Student: The target is a DUF6876 domain-containing protein from Aetokthonos hydrillicola: MSGAQEKKLKGMKMKLSDKASNLLLELRNFTGSETLFYIPPFKTFNYTEGVRYLAQEAGAYWLIQLIAGFQKDKRLKAKWEILLDFQLWKLTVNEDKTAVLCCEDGNYNVILSHKIEYTNFPLSEIELFCENQVLLLPTEH

The starting binder is a nanobody, numbered sequentially along its chain: QVQLQESGGGLVQAGGSLRLSCAASGSIGSFYEMGWYRQAPGKQREFVAISTGKDSVEAGSVKGRFTISRDNAKNTVYLQMNSLEPEDTAVYYCNVKRRFREYWGQGTQVTVSA

In silico complex, binder last:
Amino acid sequence: MSGAQEKKLKGMKMKLSDKASNLLLELRNFTGSETLFYIPPFKTFNYTEGVRYLAQEAGAYWLIQLIAGFQKDKRLKAKWEILLDFQLWKLTVNEDKTAVLCCEDGNYNVILSHKIEYTNFPLSEIELFCENQVLLLPTEH
Amino acid sequence: QVQLQESGGGLVQAGGSLRLSCAASGSIGSFYEMGWYRQAPGKQREFVAISTGKDSVEAGSVKGRFTISRDNAKNTVYLQMNSLEPEDTAVYYCNVKRRFREYWGQGTQVTVSA
């Protein structure tokens, strides 16, 4: 790549770093999981190999812990029959490094929205599914 | 119920440019991901580029020459293809993902002559 092409690419990368771009690409390679993991102290909440990869590469075990803690939240428990089956969790990161973590059911209804004062999560957004207390990537579904 | 229509393919000389478009219709709600894949004769379909809302990534083999972009108001994804090479000759497929569903277009042919 010439120096001019490299400068043009760096200007275009003000949205994602090379590391973050590679993370986004690599997440697509997880299409299932042979192993489930849990995160203390949440013994009944598990996550897949793909979610572990995300947590490792993005420094995001805090996200798993936060979602696990919300499993006992009254707003989720109020609709537990449907939310045990399926929850959609979406993290959206703003340019000022604040973020919002949102839980929806399968019918586009917002169940809760939680503000995060600071995160260095490397992607602008990520969506995760939770099914029967297993957190997974959409591609692993 | 989602239908995809690709356009913008064709025949171009090496070094030339093309812009592919893929319009999604019948959709209610947002897509997790919109993107482009390609399949050359006798080869497996391969990843070209994806956009997940504000984030995007292009495959290493096309990085710097191809750029993905989206117009969410039109539910349309674009692939700007510059500095085309004969190796880019393939059928290009649009792909979109929403919740539990994945949708593919019928493909548009791109042919790059030496």

How does it sit?

Tutor: Every structure and effect here comes from a model that predicts and rates the interface, not from measurement. In the binder's CDR2, V57 rests on the target's helical S21 and L24, while D55 hydrogen-bonds to target S124. In CDR3, F100 lies against target F86, F129 and H141, and R99 forms a salt bridge with target E104. Binder E33 and Y37 engage target R28, and framework F47 covers target L25.

Student: Trial 1 is V to M at position 57, the valine on target S21 and L24. What happens?

Tutor: The substitution is predicted to be deleterious. No reliable binding pose emerges, so we can only infer that methionine is too long to fit against the helix.

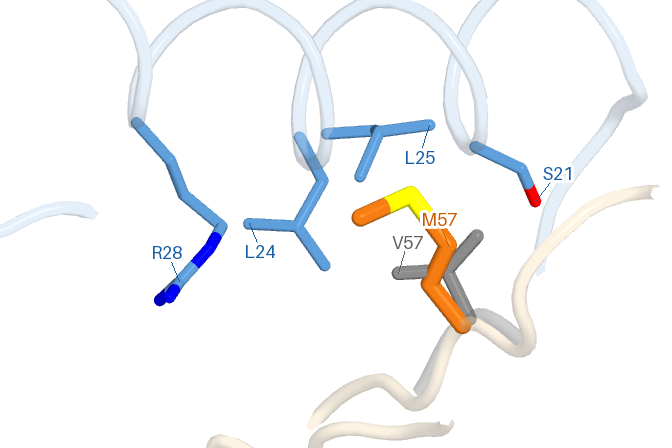
V to M at position 57 is overlaid on the parent pose near target S21, L24 and L25, with the old side chain gray, the new one orange and target residues blue. Dashes in these pictures mark polar contacts in a single prediction; the text follows the consensus of the predictions, so the two can differ.

Student: Trial 2 is D to F at position 55. The aspartate touches target L16 and bonds to both the side chain and backbone of S124.

Tutor: The modelled interface deteriorates, and the binder's placement becomes uncertain. A phenyl ring cannot make those hydrogen bonds, which may explain the loss.

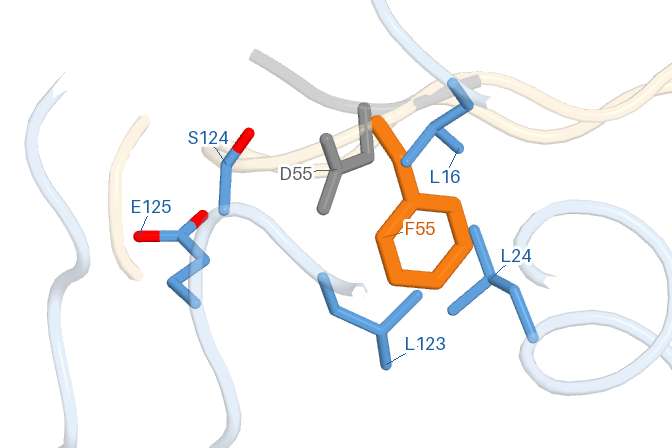
D to F at position 55 is overlaid on the parent pose near target L16 and S124.

Student: Trial 3 pairs G to R at position 53 with F to N at position 100. The glycine grazes target E125, and the phenylalanine contacts target F86, F129 and H141.

Tutor: The pair is computed to be unfavorable, with no dependable pose. Crowding at 53 or lost hydrophobic contact at 100 could be responsible.

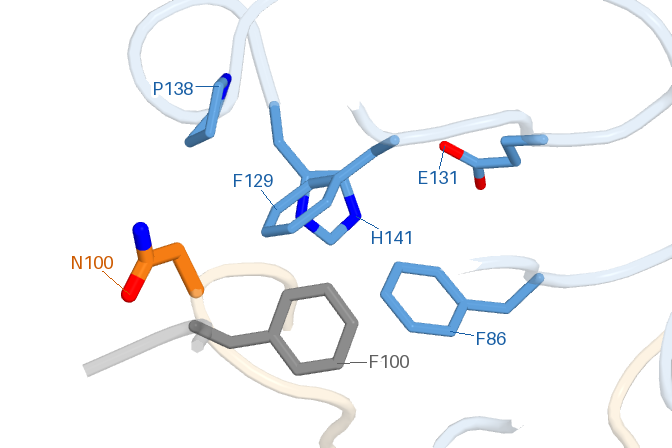
F to N at position 100 is shown with target F86, F129 and H141.

Student: Trial 4 combines G to R at position 53, beside target E125, with S to R at position 56, which brushes target L16 and L24.

Tutor: This is predicted to be deleterious, and the parent sequence remains the starting one. The model cannot place the variant with confidence; perhaps two long, charged side chains overload this turn.

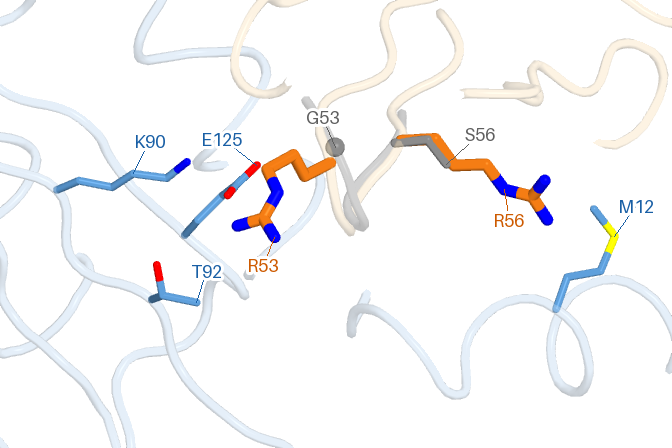
G to R at position 53 and S to R at position 56 are overlaid on the parent pose near target K90, T92 and E125.

Student: Trial 5 is V to A at position 57, again the residue on target S21 and L24. How does it fare?

Tutor: The modelled interface improves greatly, and this becomes the parent sequence. A57 sits against target L25. Elsewhere, binder F47 gains contact with target R28, binder T52 hydrogen-bonds to target E125, and binder R98 meets target Y108. A smaller side chain probably lets the binder settle closer, which also fits the methionine result.

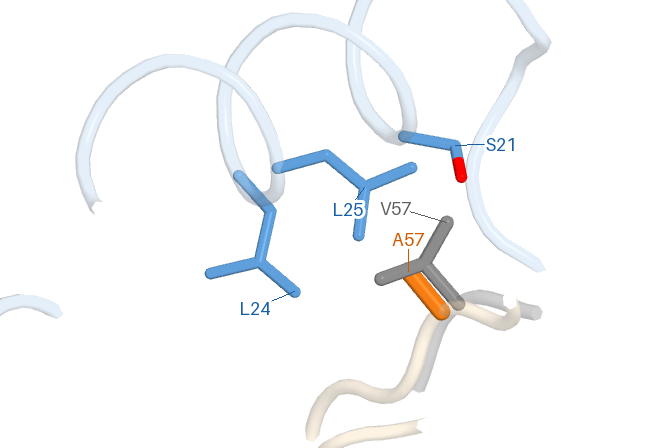
V to A at position 57 is shown with target S21, L24 and L25.

Student: Trial 6 makes G to Y at position 53 and S to N at position 56. The glycine skims target E125, and the serine skims target L16, S21 and L24.

Tutor: Together they are computed to be strongly unfavorable. Without a trustworthy pose, contacts cannot say why, though tyrosine may need room that glycine does not.

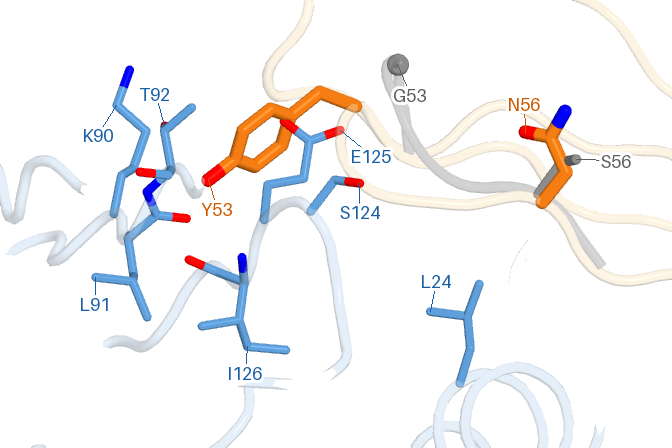
G to Y at position 53 and S to N at position 56 are overlaid on the parent pose near target L24, K90 and E125.

Student: Trial 7 has S to T at position 30, K to R at position 54 and R to N at position 101. S30 hydrogen-bonds to target K90, K54 lies along target T92, S124 and E125, and R101 has no consistent partner.

Tutor: The set is predicted to be beneficial, and all three are carried forward. R54 keeps the lysine's contacts, including a bond from its backbone to target E125, while T30 and N101 make no lasting contact. The contacts do not explain the gain.

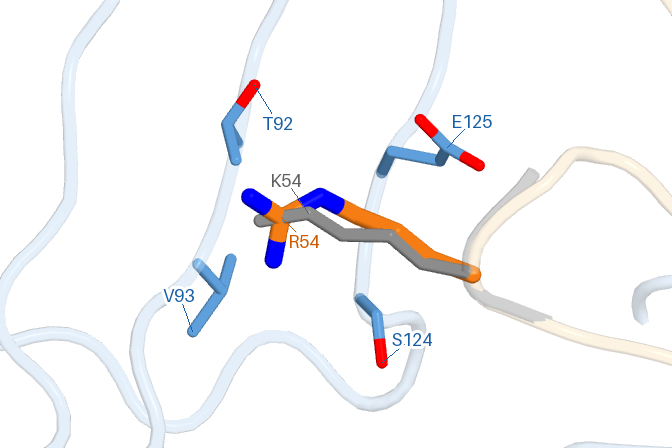
K to R at position 54 is shown with target T92, S124 and E125.

Student: Trial 8 is G to A at position 53, next to target E125, plus F to S at position 100, on target F86, F129 and H141.

Tutor: The modelled interface deteriorates sharply. The backbone of A53 bonds to target E125, but S100 retains only target H141. Leaving both target phenylalanines uncovered is a likely cause, although alanine may contribute.

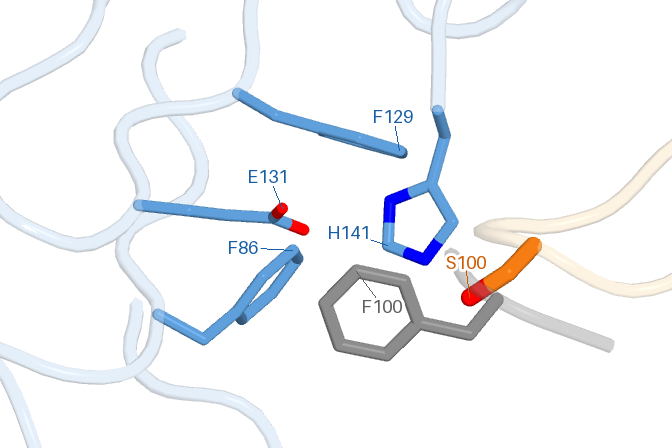
F to S at position 100 is shown with target F86, F129 and H141.

Student: What about trial 9, with G to D at position 53, by target E125, and D to R at position 55, the partner of target S124?

Tutor: It is predicted to be strongly deleterious, and no convincing pose is found. Aspartate at 53 might repel target E125, while arginine probably disrupts the bonds to S124.

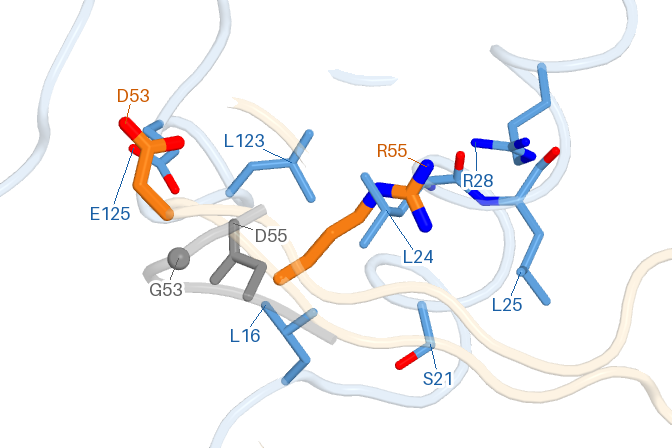
D to R at position 55 and G to D at position 53 are overlaid on the parent pose near target L24, L123 and E125.

Student: Trial 10 joins D to K at position 55 with F to S at position 100. The old residues hold target S124 and the target's aromatic patch, respectively.

Tutor: The result is computed to be highly unfavorable, with the binding geometry unresolved. Plausibly, both loops lose an anchor at once.

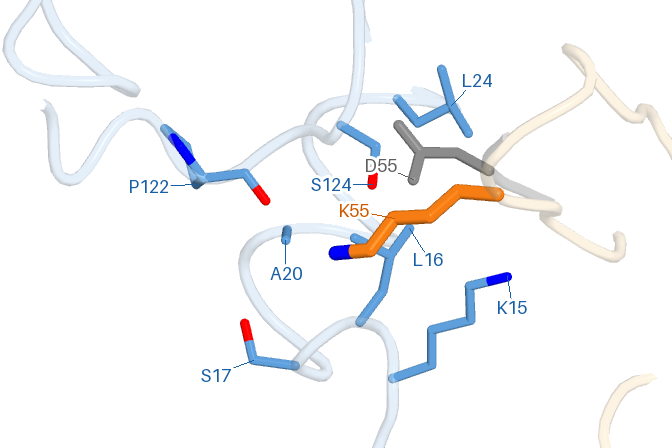
D to K at position 55 is overlaid on the parent pose near target L16 and S124.

Student: Trial 11 brings T to H at position 52 and R to Q at position 98. T52 touches target L24 and bonds to E125, while R98 leans on target Y108.

Tutor: The modelled interface improves, giving a new parent sequence. H52 still touches target L24 and E125 but now hydrogen-bonds to E127; Q98 has no stable contact. Binder R54 leaves target T92, moves its backbone bond from target E125 to S124, and bonds to the backbone of target V93. Binder E33 loses its salt bridge to target R28. The rearranged CDR2 bonds may outweigh the losses, but neither substitution is tested alone.

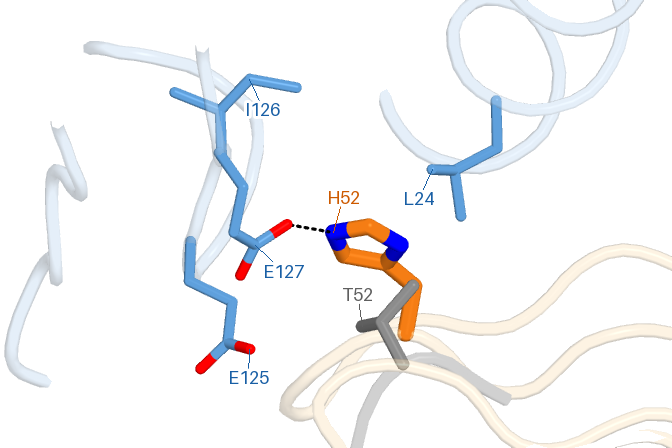
T to H at position 52 is shown with target L24, E125 and E127.

Student: Trial 12 makes D to L at position 55, A to L at position 57 and F to M at position 100. On the target, the aspartate now meets L123 and S124, the alanine S21, L24 and L25, and the phenylalanine F86 and F129.

Tutor: These are predicted to be strongly deleterious. L55 touches target L24 and L123 but makes no bonds to S124. L57 contacts target S21 and L25, and M100 covers the aromatic patch. Binder I28 reaches target Y108 and binder E33 regains its salt bridge, yet framework F47 comes off target L25 and R28. Lost hydrogen bonds and renewed bulk at 57 seem the likeliest causes.

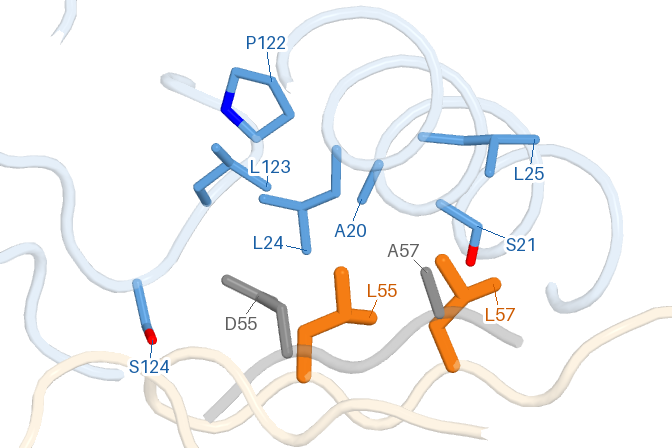
D to L at position 55 and A to L at position 57 are shown with target S21, L24, L25 and S124.

Student: Trial 13 is Y to E at position 32, which rests on target E127, with F to L at position 100, on target F86 and F129.

Tutor: This pair is computed to be favorable and joins the parent sequence. E32 stays against target E127, and L100 contacts target F86, F129 and H141. Leucine may fit that patch well, whereas placing two acids together offers no obvious benefit, but the credit cannot be divided.

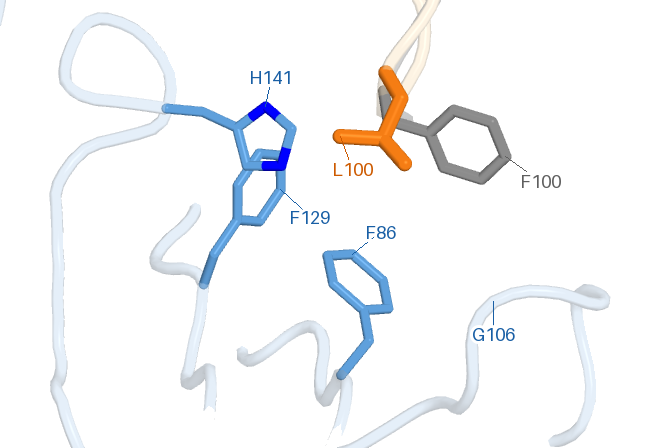
F to L at position 100 is shown with target F86, F129 and H141.

Student: Trial 14 is S to T at position 56, where the serine's backbone now bonds to target S21.

Tutor: It is predicted to be neutral, so serine stays. T56 only brushes target S21 and L24, suggesting that the bond contributes little.

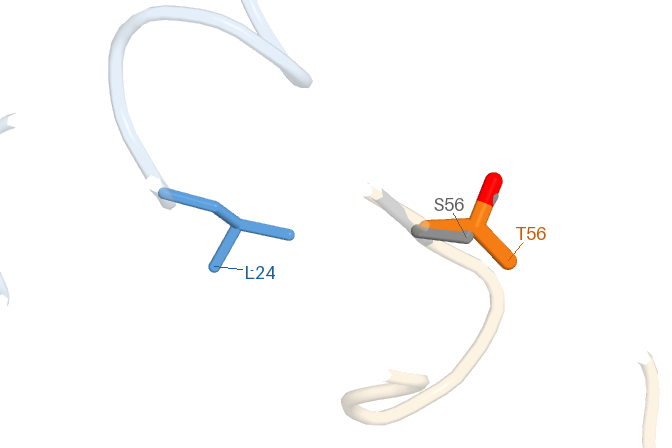
S to T at position 56 is shown with target L24.

Student: Trial 15 combines H to V at position 52 with E to Y at position 58. The histidine touches target L24 and E125 and bonds to E127; the glutamate grazes target L25.

Tutor: The modelled interface rates about the same, and the parent sequence is kept. V52 preserves the packing without the hydrogen bond, Y58 lightly touches target S21 and L25, and binder E33 recovers its salt bridge to target R28. The histidine's bond may be dispensable, or its loss offset.

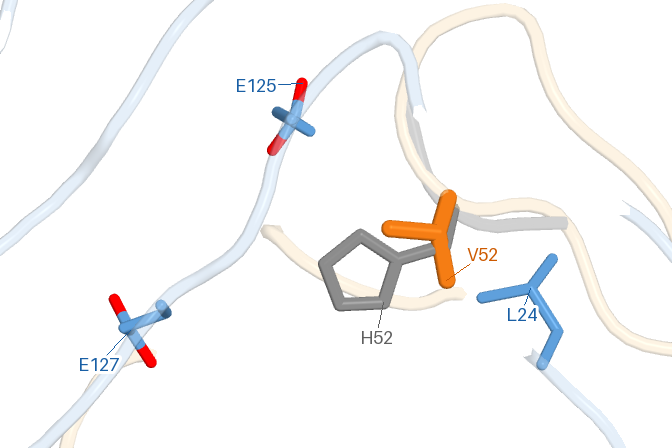
H to V at position 52 is shown with target L24, E125 and E127.

Student: Which design comes out best overall?

Tutor: The one from trial 13, whose predicted interface is confident and far better than the start. It carries T30, E32, H52, R54, A57, Q98, L100 and N101: QVQLQESGGGLVQAGGSLRLSCAASGSIGTFEEMGWYRQAPGKQREFVAISHGRDSAEAGSVKGRFTISRDNAKNTVYLQMNSLEPEDTAVYYCNVKQRLNEYWGQGTQVTVSA

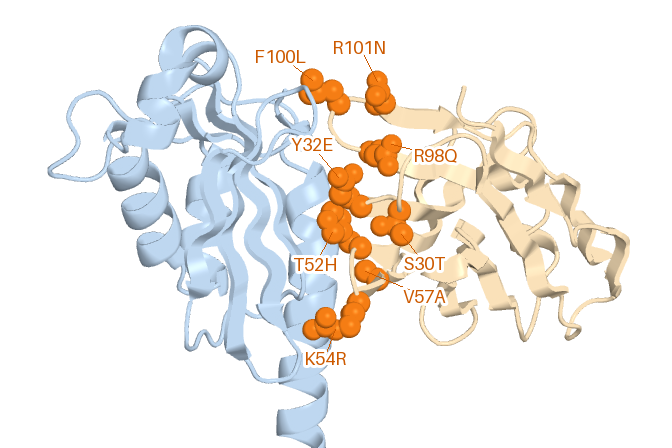
The final complex shows the target in pale blue and the binder in pale orange, with side chains that differ from the start as orange spheres.

Student: What does this target want from a binder?

Tutor: The predictions most clearly favor a small side chain at binder position 57, against the target's S21, L24 and L25. They also favor aspartate at 55 for bonding to target S124, and a hydrophobic residue such as leucine or phenylalanine at 100, over target F86 and F129. Position 52 accepts histidine or valine against target L24 and E125, and R54 ends in a salt bridge with target E95. Binder Y37 and F47 on the target helix, and R99 at target E104, support the interface but are never varied.

The predictions argue against bulk at 57, hydrophobic or positive residues at 55, small polar residues at 100, and replacing G53, though those last two warnings rest only on combined substitutions.